Q: The target is a VOC domain-containing protein: MSRYFGPIMQNGYVVRDWRRAAEHWSEVLGVGPFFVMEHIVFSECSYRGRPSAIDMTVAIAYSGEHQIELVEQYDDAPSIYRDFLSNSPEGLQHVGALVDDLEAVIAARGWQERVVQRVVTAAGMRAAYVDTVSHGGTMIELIEKNDAMLSAFDYMKRAAREWNGERPIRISK

The starting minibinder is: SALNDEFAYIPLMAIQAIARAAKLGPTKENIEKIESILARLKAMPREKMNPMVKGVYDKAIALAKKKLKEMS

Backbone model:
């Protein structure tokens, strides 16, 4: 685990078609079910210090304790996802870690100028995407813990443990 | 517990669905969707929820009522 932000618990992929990617993970790799948040709503979303109205879908599945996240952006709003696809094929864009205090970690590391994107979801999840490398690797997503979100993640982990291959894609309407 | 984990997931997704429908505007379809979500949230067995889960349900219910008032 990192000495600064604990264990990496997520691989975040940017894809051009979230359903096709989820079908690959579930049918070819046996990882599922995927829980899908279509057209996720943010109460706050900033890219390089400016508001950005990103239209995107997120699909999540667990492989044991590790979260697989698939992101498809539908629009051209400024984002780390648009940046990634402008220079890369579909693929691993970030790894994620759960932290107790997002701003405390950023401040302790002096990473304020390295934060490229910040979000708060309508459900109140807070995250920041940090660029600490220039080697074509990944960003680091720092995700602030809250008890409701952690319980929802435990639900998804349990669903993965009990999964028999049926209903691999679960969309919340 | 397993039951409380599912009960946490449901209202978090409901908050997203309510917010999404409200963002799309005050059409009959969007209002009916929020009303449907509100009805399902109110039907959930509160006596089986722990305090954290009750709080998430109350937040989702309050959001639905707020958005319906704004969209009327």

All structures and binding effects here are computed predictions, not measurements.

What do Ser1Gln and Tyr9Trp do to the binder?

A: Ser1 only grazes target Arg158, while Tyr9, on helix 1, nestles against target Phe35, Ala152, Tyr155 and Met156. The variant scores far below the start, which remains the current lead. Gln1 makes no lasting contact, and Trp9 trades target Ala152 for Ser172. The larger ring may fit this hydrophobic patch poorly, though its effect is not isolated.

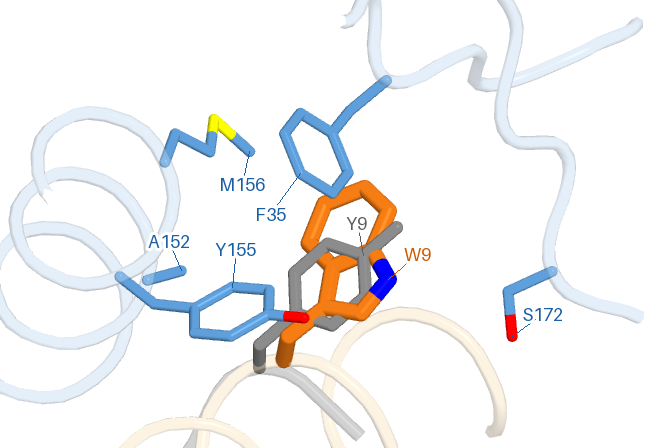
Tyr9Trp beside target Phe35, Ala152, Tyr155 and Met156, with the old side chain gray, the new one orange and target residues blue. In every panel, a dashed line is a polar contact in that particular model; only those that persist from model to model count as bonds in the text.

Q: What about Ala2Gln with Gln16Ile?

A: On helix 1, Ala2 touches target Arg158, and Gln16 lies against target Ile40 and Val41, hydrogen-bonding to the Val41 backbone. The pair is predicted to be very harmful. Gln2 has no stable partner, and Ile16 meets only target Met37. Isoleucine's side chain cannot hydrogen-bond, and losing contacts at both positions probably loosens the helix.

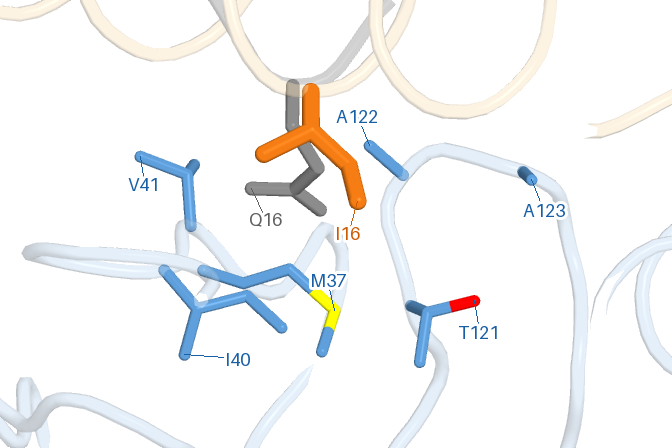
Gln16Ile with target Met37, Ile40 and Val41.

Q: How do Leu12Asp, Arg20His and Lys33Leu fare?

A: Leu12 touches target Ala148. Arg20 rests on target His39 and Val41 and bonds to the Glu38 backbone, while Lys33, on helix 2, bonds to the backbone of target Lys173. This variant underperforms the current lead in silico. Both hydrogen bonds disappear and the binder shifts, with Asp12 meeting target Ala123 and His20 keeping only His39. The lost bonds and a charge replacing a hydrophobic contact could each contribute.

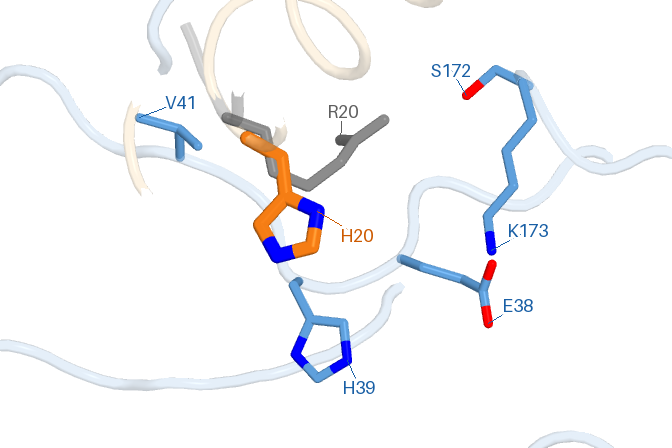
Arg20His with target Glu38, His39 and Val41.

Q: And Tyr9Met, Gln16Leu and Arg20Gln together?

A: Tyr9 occupies the target's hydrophobic patch, while Gln16 and Arg20 hold its Glu38 to Val41 loop. The combination ranks far lower. No reliable binding arrangement emerges, so the new contacts are unknown. Disturbing both regions at once may leave too little to position the helix.

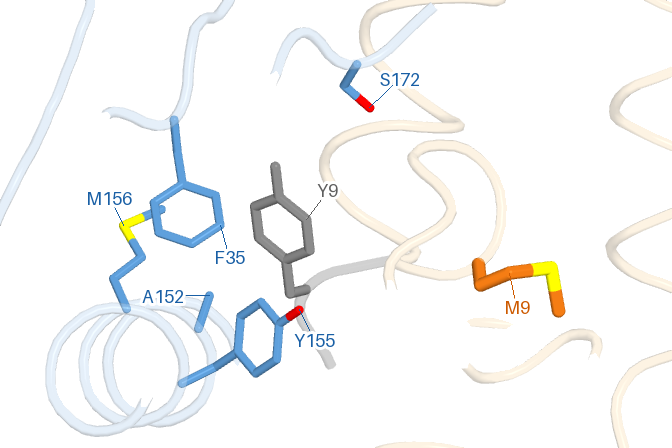
Tyr9Met, with the variant overlaid on the earlier pose, near target Phe35, Tyr155 and Met156.

Q: What happens with Tyr9Phe and Ile15Val?

A: Tyr9 sits in that same patch, and Ile15 leans on target Ala122 and Ala123. These substitutions are expected to hurt. Both new residues keep the old partners, so the contacts do not explain the drop. The missing hydroxyl or methyl group might make the fit less snug.

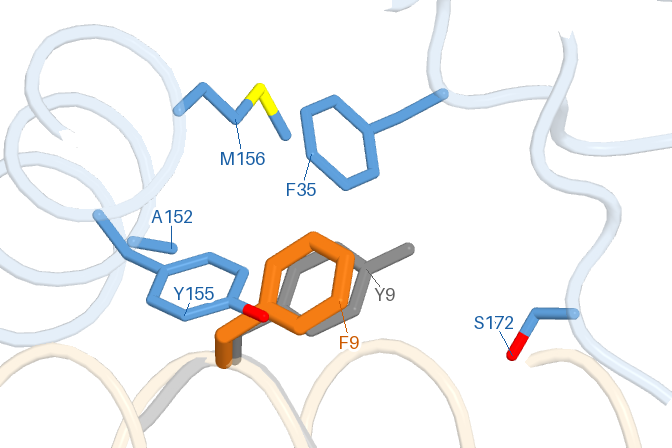
Tyr9Phe among target Phe35, Ala152, Tyr155 and Met156.

Q: How about Ile15Pro, Ala19Met and Lys33Arg?

A: Ile15 covers the target's two alanines, Ala19 touches its Val41, and Lys33 bonds to its Lys173 backbone. The result scores far below the current lead. Those contacts survive, and Met19 adds target Ala122, but binder Asp5 and Glu6 lose some packing. Proline is a plausible cause, since it interrupts a helix's backbone hydrogen bonding.

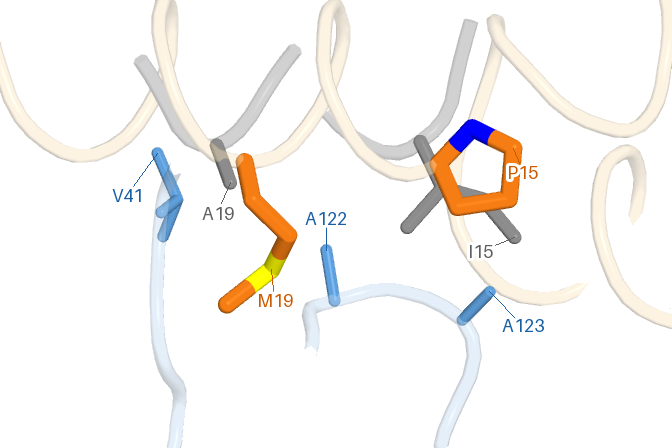
Ile15Pro and Ala19Met with target Val41, Ala122 and Ala123.

Q: What is predicted for Ala19Leu, Lys33Gln and Lys59Arg?

A: Ala19 and Lys33 meet target Val41 and Lys173 respectively, and Lys59, on helix 3, just brushes target Ala123. The set is expected to hurt greatly. The binder cannot be placed with confidence, leaving no contacts to show which substitution matters.

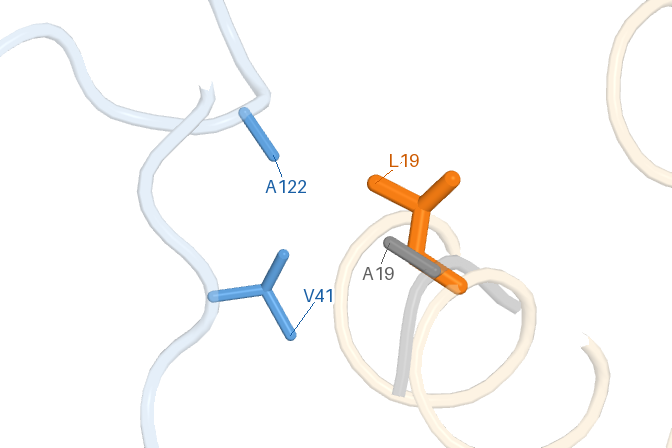
Ala19Leu near target Val41 and Ala122.

Q: What about Tyr9Asp with Ala19Tyr?

A: Tyr9 fills the patch around target Phe35, and Ala19 sits against target Val41. This variant underperforms badly in silico. The binder shifts, and Asp9 keeps only target Tyr155, now with a hydrogen bond, while Tyr19 touches target Val41 and Ala122. A short, charged side chain is probably a poor substitute for a ring on this nonpolar surface.

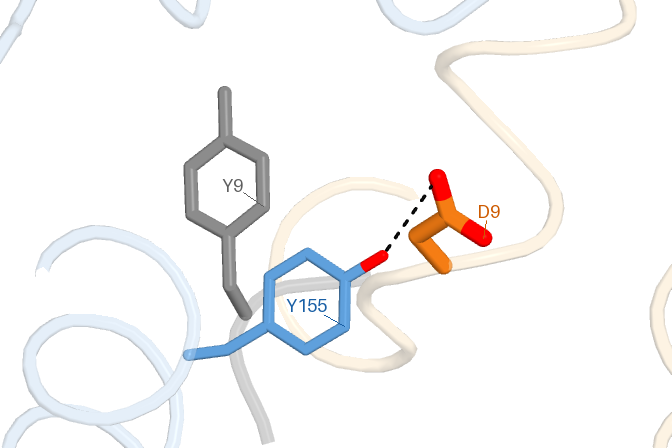
Tyr9Asp beside target Tyr155, with the old binder overlaid on the new pose.

Q: Where do Ala2Gly and Met52Leu land?

A: Ala2 contacts target Arg158, and Met52, on helix 3, lies across target Asp147 and Ala148. The variant ranks much lower. Gly2 loses its contact, Leu52 retains only Asp147, and the binder moves, breaking the salt bridge from its Asp5 to target Arg158. Glycine may fray the helix, or branched leucine may fit less well than flexible methionine.

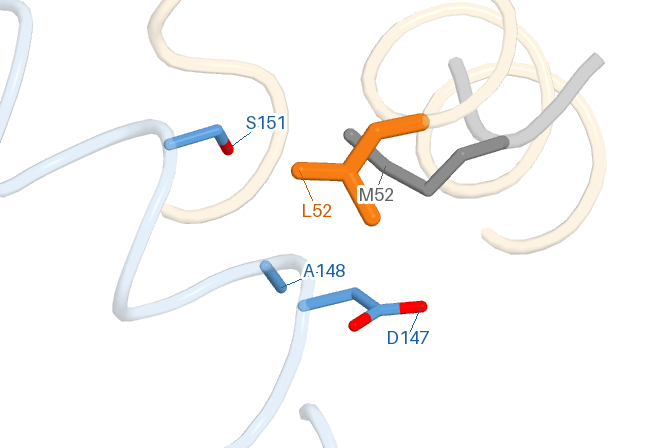
Met52Leu with target Asp147, Ala148 and Ser151.

Q: And Ala2Leu with Arg20Lys?

A: Ala2 adjoins target Arg158, while Arg20 engages target Glu38, His39 and Val41. Together the substitutions are predicted to be strongly harmful. The pose changes, Leu2 finds no steady partner, and Lys20 keeps only Val41. Lysine may lie against the loop less well than arginine's flat tip, though Leu2 could also be responsible.

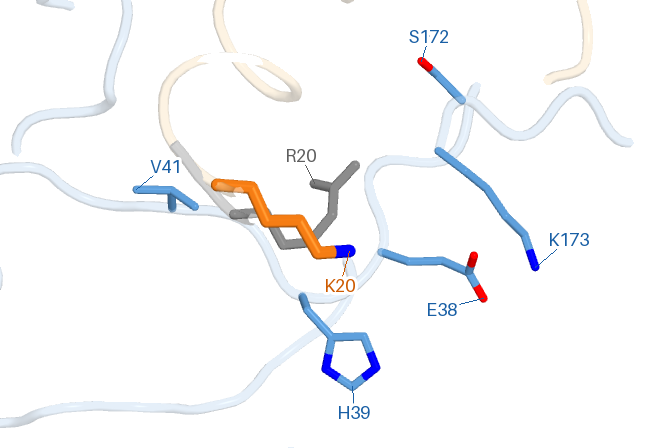
Arg20Lys beside target Glu38, His39 and Val41.

Q: What do Gln16Asn, Ala17Lys and Arg20Tyr do?

A: Gln16 and Arg20 bond to the target backbone at Val41 and Glu38 respectively, and Ala17 scarcely reaches target Lys173. This variant outperforms the start in silico and becomes the current lead. Asn16 hydrogen-bonds to the backbone of target Glu38, His39 and Val41, and Lys17 to that of Ser172 and Lys173. Tyr20 bonds to target His39 and rests against it and Val41. The added hydrogen bonding may help, but no single substitution can take the credit.

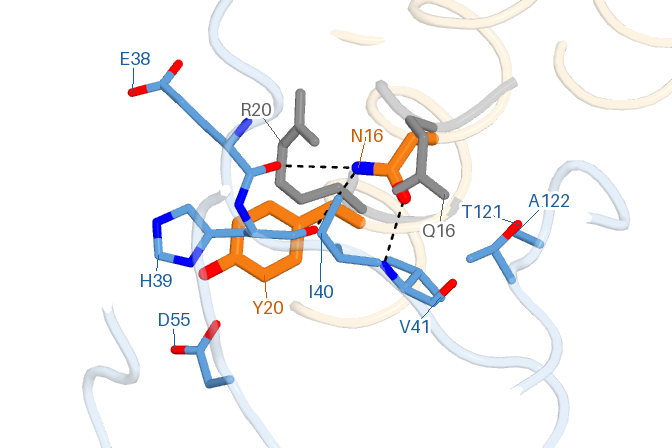
Gln16Asn and Arg20Tyr with target Glu38, His39, Ile40 and Val41.

Q: From that lead, what about Asn16Asp, Ala19Ile and Arg40Asn?

A: Asn16 bonds along the target loop, Ala19 touches target Val41, and Arg40, on helix 2, leans on target Lys173. The variant scores far below the current lead. Asp16 keeps only the Val41 bond, Ile19 still meets Val41, and Asn40 hardly reaches Lys173. Aspartate lacks asparagine's donor group, and its charge may be unwelcome near backbone carbonyls, although the other substitutions could contribute.

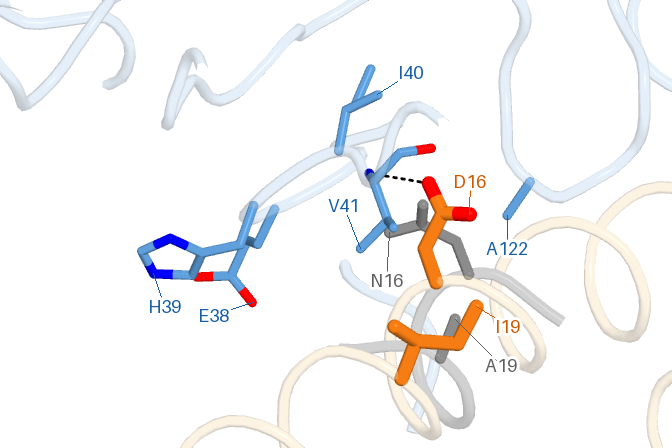
Asn16Asp and Ala19Ile with target Glu38, His39, Val41 and Ala122.

Q: How do Pro11Leu and Pro51Lys fare?

A: Neither Pro11, in helix 1, nor Pro51, in helix 3, makes a lasting target contact. The pair ranks higher, and both substitutions join the current lead. The new residues also stay off the target, and binder Ala8 gains a contact with target Ser151, which explains little. Replacing prolines plausibly steadies the helices that present the binding surface.

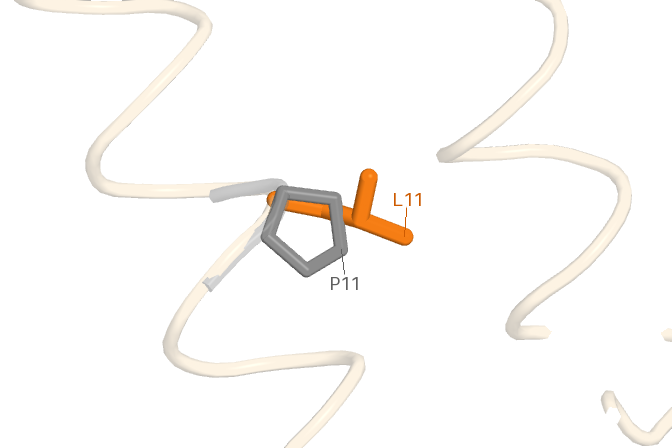
Pro11Leu, with no target residue near enough to be drawn.

Q: What happens with Asn16Leu and Tyr20Ser?

A: Asn16 bonds to the target loop's backbone and touches its Met37 and Ile40, while Tyr20 engages its His39 and Val41. The pair is predicted to be harmless, ranking about level, and the current lead stays. Leu16 settles against target Met37, Ala122 and Ala123, Ser20 only skims the loop, and binder Lys23 reaches target Val41. New nonpolar packing may offset the lost hydrogen bonds.

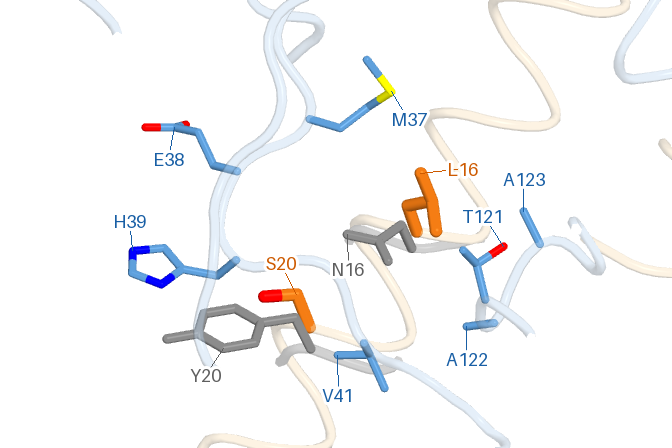
Asn16Leu and Tyr20Ser with target Met37, His39, Val41, Ala122 and Ala123.

Q: And Asp5Glu with Ala19Met?

A: Asp5 bonds to target Ser151, touches Tyr155 and forms a salt bridge with Arg158, close to the like-charged Asp154. Ala19 meets target Val41. This variant scores about the same as the current lead and is not carried forward. Glu5 loses the hydrogen bond but keeps the salt bridge and the nearby like charge, and Met19 adds target Ala122. The chemistry probably changes too little to matter.

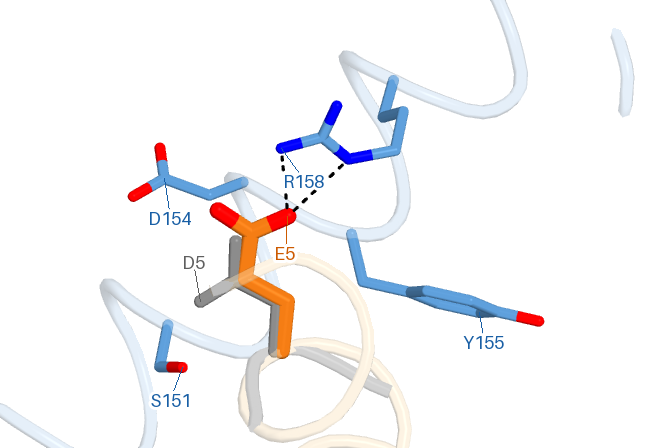
Asp5Glu with target Ser151, Asp154, Tyr155 and Arg158.

Q: Which design comes out best overall?

A: The one carrying Pro11Leu, Gln16Asn, Ala17Lys, Arg20Tyr and Pro51Lys ranks far higher than the start and has a confidently predicted interface. Its sequence is: SALNDEFAYILLMAINKIAYAAKLGPTKENIEKIESILARLKAMPREKMNKMVKGVYDKAIALAKKKLKEMS

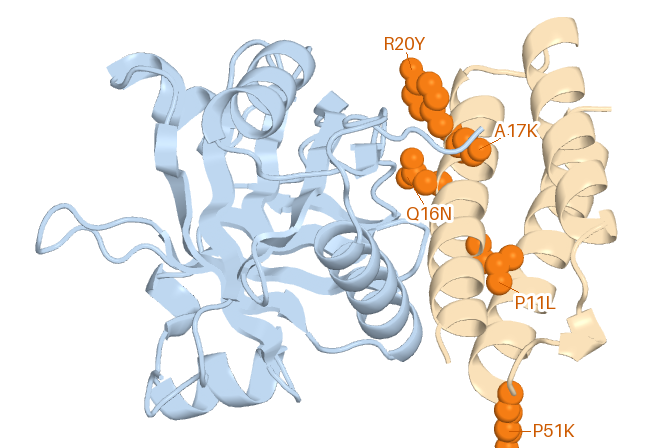
The final complex, with the target pale blue, the binder pale orange and side chains that differ from the start as orange spheres.

Q: What does this target want from a binder?

A: The predictions favor an interface carried mainly by helix 1, though substitutions always came in groups, so each preference is an inference. Tyrosine at binder position 9 suits the target's Phe35, Ala152, Tyr155 and Met156 patch, and every variant replacing it ranks lower. An acidic residue at 5 pairs with target Arg158, beside a small Ala2. Hydrophobic Leu12 and Met52 cover target Ala148, and Ile15 covers target Ala122 and Ala123.

Along the target's Glu38 to Val41 loop, the predictions favor hydrogen-bonding Asn16 and Tyr20, although leucine with serine does about as well. Binder Lys17 and Arg40 supply long donor side chains for the backbone at the target's C-terminus, and position 19 accepts alanine or methionine. The things to avoid appear to be proline in the helices, aspartate at 9, 12 or 16, and giving up loop contacts without compensating packing.